User: What is the starting design, and how does it sit on its target?

Advisor: It is a nanobody against a fibronectin type-III domain-containing protein from Actinomycetota. All structures and binding effects here are computational predictions, with no experimental measurements behind them.

User: The target sequence is: MSHAAAPGGSSCTTTGATGCTITGLVNGTTYTVTVTATNTVGTSAPSDPSNPVTPSAPSPGPQPSAKKVQKPRDVRGKPPVRIKVAGTTVLTGRNALTNADQRIRTGVQVRIKGTRAQGEVRYYRIIRGPKGKVSIRTYGRPGLKVILVQSAPATDAYKPYRLRTVYVNGAKR

The starting nanobody is: QVQLVESGGGLVQAGGSLRLSCAASGFTVSDFYMYWYRQAPGKEREWVAAIDSDDGETEYADSVKGRFTISRDNAKNTVYLQMNSLKPEDTAVYYCYVNIDGKYWGQGTQVTVSA

Predicted starting complex, target first:
Amino acid sequence: MSHAAAPGGSSCTTTGATGCTITGLVNGTTYTVTVTATNTVGTSAPSDPSNPVTPSAPSPGPQPSAKKVQKPRDVRGKPPVRIKVAGTTVLTGRNALTNADQRIRTGVQVRIKGTRAQGEVRYYRIIRGPKGKVSIRTYGRPGLKVILVQSAPATDAYKPYRLRTVYVNGAKR
Amino acid sequence: QVQLVESGGGLVQAGGSLRLSCAASGFTVSDFYMYWYRQAPGKEREWVAAIDSDDGETEYADSVKGRFTISRDNAKNTVYLQMNSLKPEDTAVYYCYVNIDGKYWGQGTQVTVSA
């Protein structure tokens, strides 16, 4: 089976399948499509032309080739310079948004070298407050490794935002 | 939304091998430590293995060390547990786990090792 677009002579052909994709069409050019079928006897007459179609001629919206860099709007979305060895440190501030008006999602893991202390509250606590605020309370245990991942989804105009920051004994690694 | 889906469990004879998979969505597996746990009938859930987010450093419970291997495929966002030299005492439901902005468990996959 063969599908042919006019003008321009682009076509595609299948054997046994009911459809195929025509490539090489020019955006902004209006085409019609006709179909022929071929067997051992011969080739059919072309079908009536399809309704006109204009590839990639949507409304005059922006050209989609490059999306903007998404980043925190202000300091509330930026990771801290360091984490207190003992005390409370804000990891993501209240109402932290990106320049694409996306809320910053905050993932946190804590590891202690030489232990399997997952979720142990005697060494640290993660405190999740209203409006997306996230803090860590630490109690002076040496060897803490904190993995902070701040993210926001892509939008039509922006690439996704993702930043991973690792702290060892409170200092960025 | 974060989801973890385990697969690959089944019935296997002692000495055999089995590979478990944990397909993750809603986060990137290479950003965080990922874990396998198991729970045998009548026992508490126990940790089995972990894989580091950056360098792929692995950790194992003593009972499985040398027999089990945790790994990941970042392109598929999937974590694996290769289980070799299986013993009847490895019979359990196996769970994939991550704790990031909450505790997330998969549904579990049954592994049964017959004598």

Which residues meet?

Advisor: Numbering each chain sequentially, the nanobody's Phe32 and Tyr33 in CDR1 lie on target strands around Gln109, Ile147 and Val149. In CDR3, Ile100 hydrogen-bonds backbone to backbone with the target's Val108. The binder's Asp31, Asp52, Asp54, Glu59 and Asp101 form salt bridges with the target's Arg162, Lys145, Arg164, Arg111 and Arg105, respectively.

User: What does the binder mutation p.Asp101Tyr do?

Advisor: It is expected to enhance affinity and becomes the current lead. This CDR3 residue gives up its salt bridge to lie against the target's Arg105, Thr106 and Gly107. The broader contact may compensate for the lost charge.

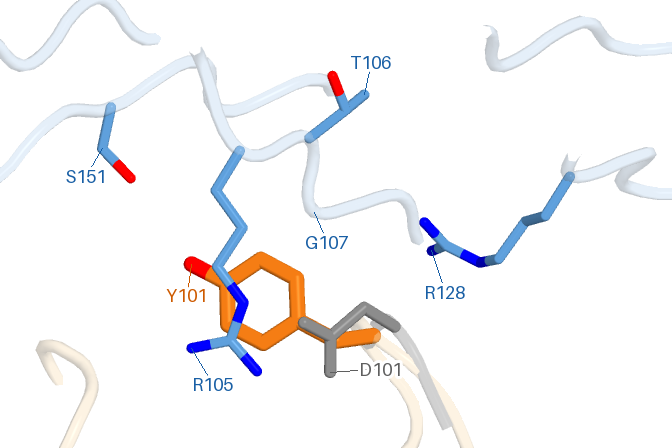
Position 101 with p.Asp101Tyr near Arg105, Thr106 and Gly107, showing the old side chain in gray, the new in orange and target residues in blue. Here and below, any dashes link polar atoms that lie close in one sampled model; some don't hold up in repeat predictions, and the text doesn't count them.

User: And p.Tyr33Phe, in CDR1?

Advisor: Predicted affinity is about unchanged, so the current lead stays. Removing the hydroxyl costs a hydrogen bond to the target's Lys145, but the ring still meets Arg111 and Ile147, and the backbone still bonds to Gln109. The hydroxyl seems dispensable.

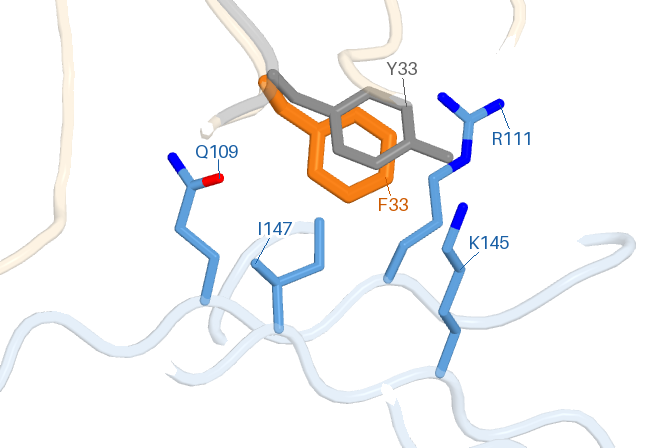
The p.Tyr33Phe site with the target's Gln109, Arg111, Lys145 and Ile147.

User: What about p.Phe32Trp together with p.Ser53Pro?

Advisor: The pair outperforms in silico by a wide margin and is carried forward. The larger ring at 32 keeps its contacts with the target's Gly107, Gln109, Ile147 and Val149 and adds Val108. In CDR2, proline trades serine's hydrogen bond to Arg164 for contact with Ile147, while the binder's Asp31 gains a salt bridge to Arg164. Better nonpolar coverage is plausible, though this step cannot divide the credit.

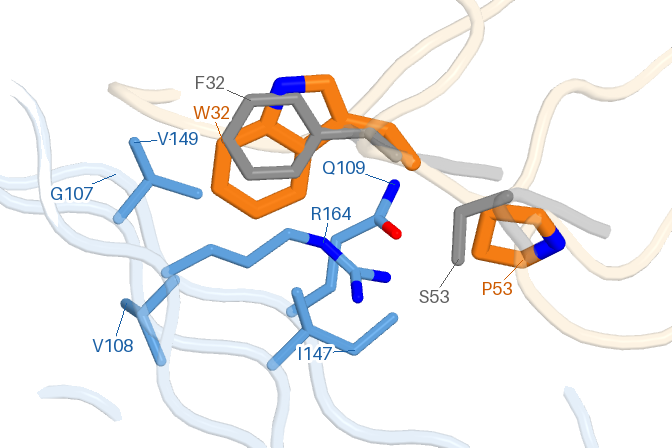
Mutations p.Phe32Trp and p.Ser53Pro with the target's Val108, Ile147, Val149 and Arg164.

User: How does p.Tyr35Thr fare?

Advisor: It is expected to enhance affinity and joins the current lead. At this CDR1 position, tyrosine only grazes the target's Gln109 and Arg111, and threonine only brushes Gln118. The binder's Tyr33 also loses its hydrogen bond to Lys145, so the contacts do not explain the gain.

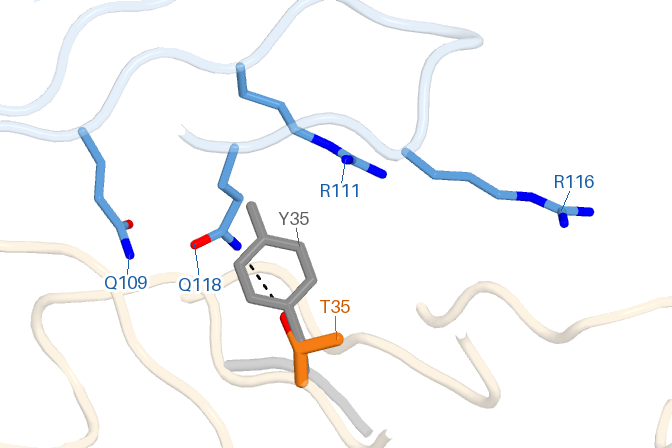
The p.Tyr35Thr site with the target's Gln109, Arg111 and Gln118.

User: Suppose p.Asp54Glu and p.Ile100Leu come together.

Advisor: They underperform badly in silico and are dropped. In CDR2, glutamate keeps the salt bridge to the target's Arg164 and reaches Arg173 and Val166, but loses Lys145. Leucine retains the backbone bonds to Val108 and Arg128 but no longer rests on Gln109. Either loss could contribute.

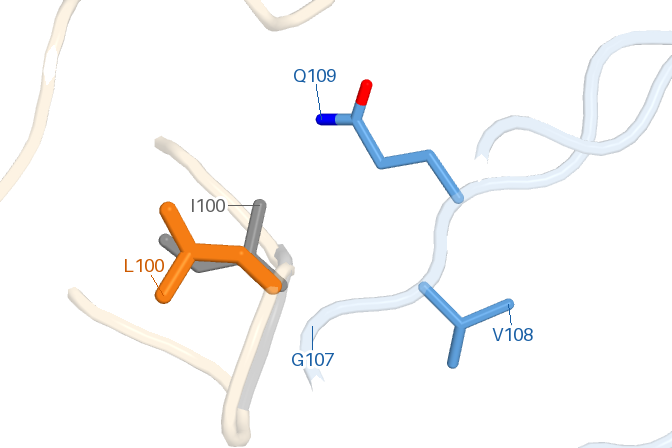
The p.Ile100Leu site with the target's Gly107, Val108 and Gln109.

User: What happens with p.Tyr33Pro plus p.Pro53Ala?

Advisor: These are expected to reduce affinity sharply and are not kept. The complex cannot be modelled with confidence, leaving the new contacts unknown. Both original residues touch the target's Ile147, and proline at 33 removes an aromatic ring and a backbone hydrogen-bond donor, but neither mutation can be singled out.

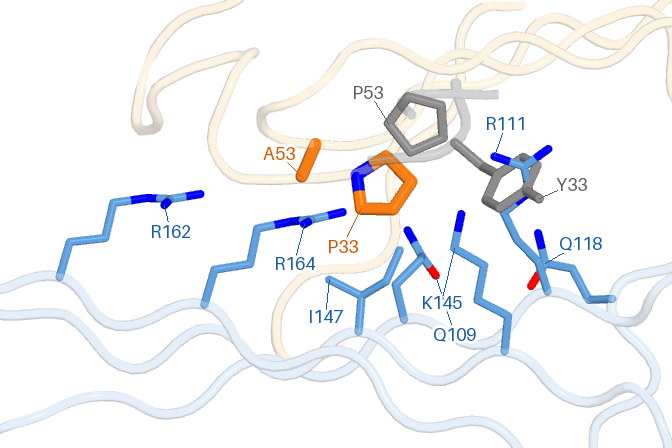
Mutations p.Tyr33Pro and p.Pro53Ala with the target's Gln109, Arg111 and Ile147.

User: And p.Tyr101Glu?

Advisor: It underperforms in silico, so tyrosine stays. Glutamate forms a salt bridge with the target's Arg105 and touches Thr106 and Arg128, but leaves Gly107. The pose shifts, and the binder's Ile100 loses contact with Gln109. That displacement may outweigh the new ion pair.

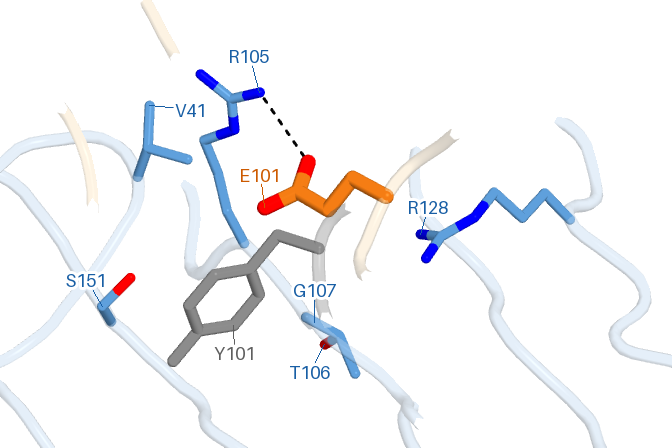
The p.Tyr101Glu site with the target's Arg105, Thr106, Gly107 and Arg128.

User: What does p.Asp54Glu do alone?

Advisor: A large reduction in affinity is expected, and it is discarded. Aspartate bridges the target's Lys145 and Arg164, whereas glutamate holds only Arg164. With the charge unchanged, the extra methylene probably misplaces the carboxylate. This mutation could account for the earlier pair's decline without p.Ile100Leu.

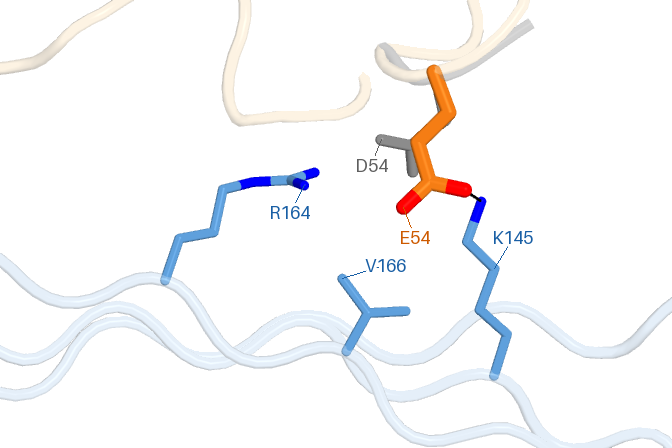
Mutation p.Asp54Glu near the target's Lys145, Arg164 and Val166, with the old binder overlaid on the new pose.

User: How about p.Tyr33Lys?

Advisor: It heavily underperforms in silico, yields no reliable pose and is set aside. A flexible cation replaces the ring lying on the target's Arg111 and Ile147. Lost packing and repulsion from Arg111 and Lys145 are plausible causes.

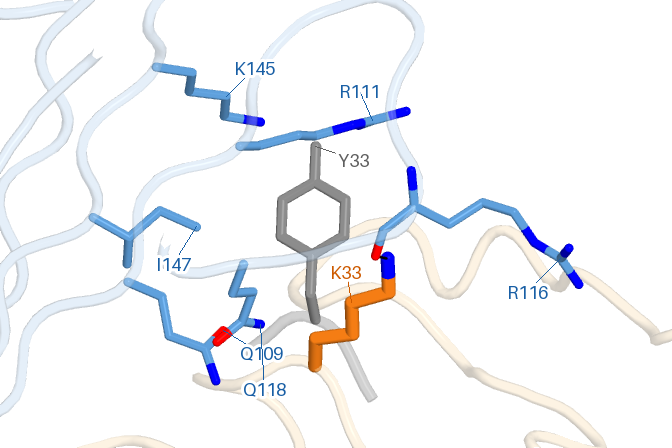
The p.Tyr33Lys site with the target's Arg111, Lys145 and Ile147.

User: What comes of p.Tyr104Gln, in CDR3?

Advisor: It performs about equally in silico, leaving the current lead in place. Tyrosine merely skims the target's Arg105, and glutamine finds no lasting partner. The binder's Asp31 loses contact with Val149, and its Asn99 loses a backbone bond to Gln109, at no evident cost.

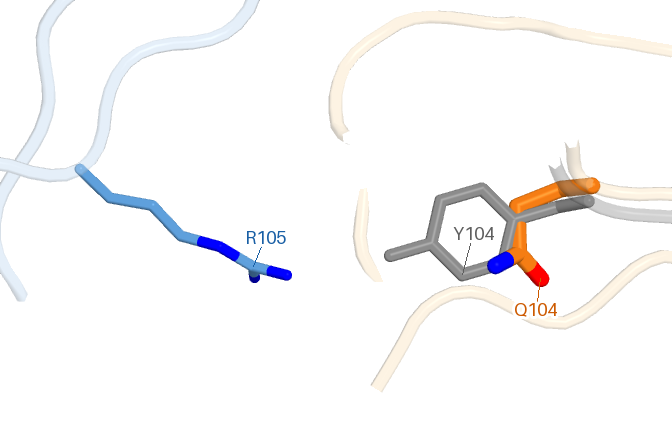
The p.Tyr104Gln site beside the target's Arg105.

User: And p.Asp31Gly, in CDR1?

Advisor: This is expected to reduce affinity, so aspartate remains. Glycine keeps the backbone bond to the target's Arg164 but loses the salt bridges to Arg162 and Arg164 and the packing against Val149 and Arg164. A side chain appears useful here.

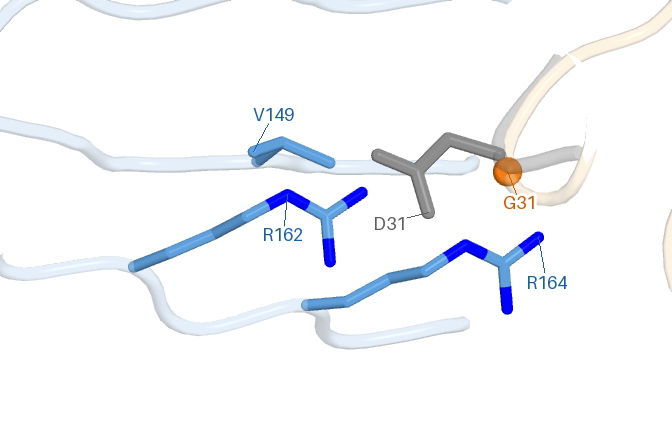
The p.Asp31Gly site with the target's Val149, Arg162 and Arg164.

User: What about p.Gly26Ala?

Advisor: Expected affinity hardly moves, and the current lead stands. This CDR1 glycine has only marginal contact with the target's Arg105, and alanine has no consistent contact, suggesting a peripheral position.

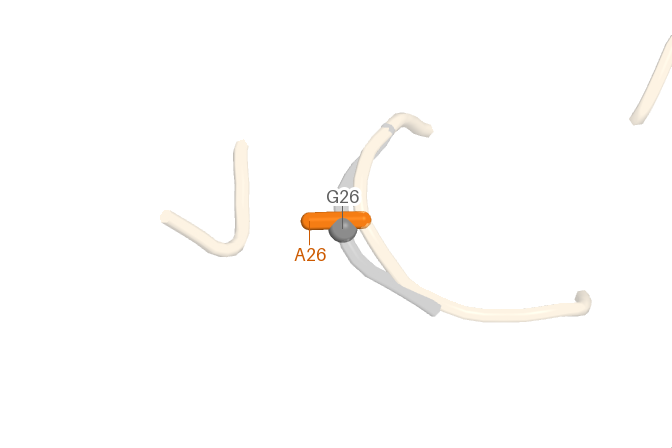
The p.Gly26Ala site, with no target residue near enough to draw.

User: How do p.Asp31Tyr and p.Gly102Asp do together?

Advisor: They roughly match the current lead in silico and are not adopted. Tyr31 loses the salt bridges but lies against the target's Val149, Arg162 and Arg164 and hydrogen-bonds to Arg162. In CDR3, Gly102 scarcely reaches Arg128, and aspartate makes no stable contact. Packing may substitute for charge at 31, although the mutations could offset each other.

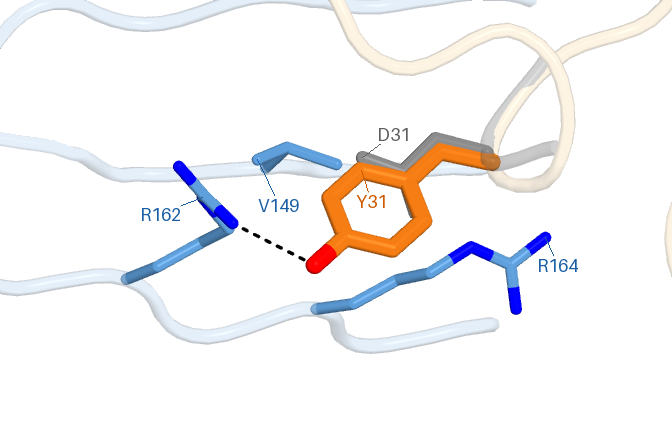
The p.Asp31Tyr site with the target's Val149, Arg162 and Arg164.

User: What does the reversion p.Trp32Phe do?

Advisor: It underperforms in silico, and tryptophan is retained. Phenylalanine preserves the other contacts but loses the target's Val108. This isolates a contribution from the larger ring, probably through fuller coverage of the strands.

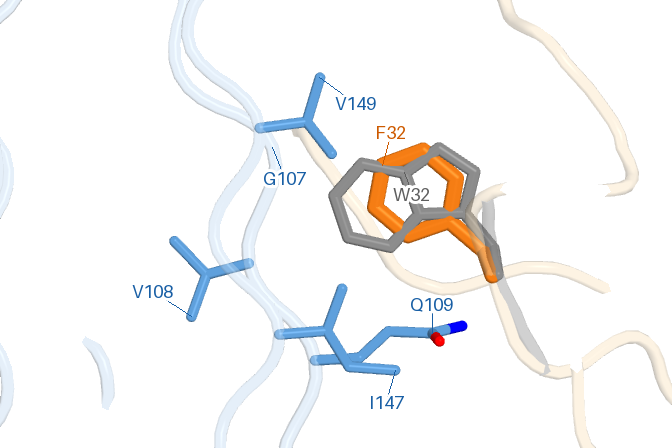
Mutation p.Trp32Phe near the target's Val108, Gln109, Ile147 and Val149, with the old binder overlaid on the new pose.

User: And the reversion p.Tyr101Asp?

Advisor: Predicted affinity is essentially level, so the current lead keeps tyrosine. Aspartate restores the salt bridge to the target's Arg105 in place of packing along Arg105, Thr106 and Gly107. Tyrosine's earlier advantage therefore seems to depend on the rest of the binder, and the shorter acid appears to fit better than glutamate.

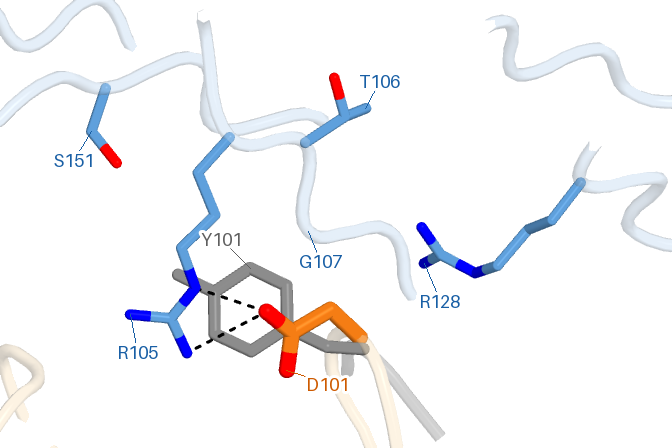
The p.Tyr101Asp site with the target's Arg105, Thr106 and Gly107.

User: What about p.Pro53Asp?

Advisor: It is expected to reduce affinity greatly and is not kept. Aspartate still touches the target's Ile147 and gains salt bridges to Lys145 and Arg164. However, the binder's Asp52 switches from Lys145 to Arg111, Asp54 loses Arg164, and Tyr33 leaves Ile147. Three consecutive acids may compete for partners, and the loop may miss proline's rigidity.

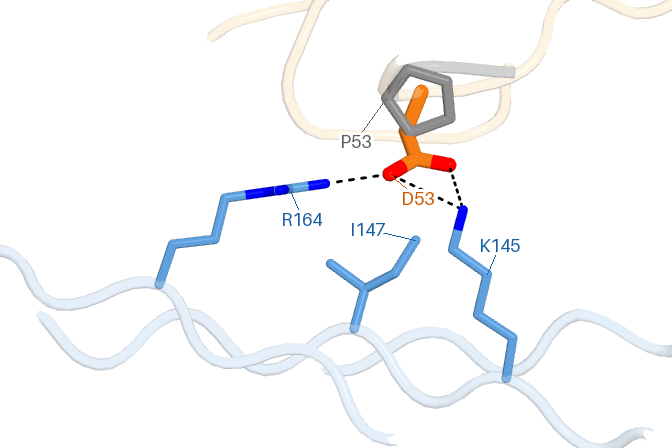
The p.Pro53Asp site with the target's Lys145, Ile147 and Arg164.

User: Which design is best overall?

Advisor: The one carrying p.Phe32Trp, p.Tyr35Thr, p.Ser53Pro and p.Asp101Tyr. It far outperforms the start in silico, with a confidently modelled interface.

Its sequence is: QVQLVESGGGLVQAGGSLRLSCAASGFTVSDWYMTWYRQAPGKEREWVAAIDPDDGETEYADSVKGRFTISRDNAKNTVYLQMNSLKPEDTAVYYCYVNIYGKYWGQGTQVTVSA

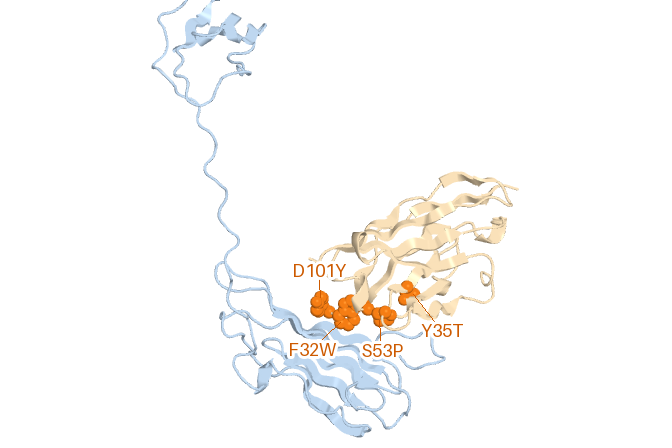
The whole final complex, with the target pale blue, the binder pale orange and side chains differing from the start as orange spheres.

User: What does this target want from a binder?

Advisor: The predictions favor aromatic packing on its strands, surrounded by precisely placed acids. On the binder, that means tryptophan at 32 over the target's Val108, Ile147 and Val149, tyrosine or phenylalanine at 33, proline at 53, and aspartate at 54 between the target's Lys145 and Arg164.

Binder position 31 suits aspartate or possibly tyrosine, 101 takes either, and threonine is preferred to tyrosine at 35. The binder's Asp52 and Glu59 salt bridges and Ile100 backbone bonds support the modelled interface, though none is tested alone.

The predictions disfavor glycine at 31, lysine at 33, aspartate at 53, glutamate at 54 or 101, and proline at 33 combined with alanine at 53. Even on this positively charged surface, an added acid can cost more than it contributes.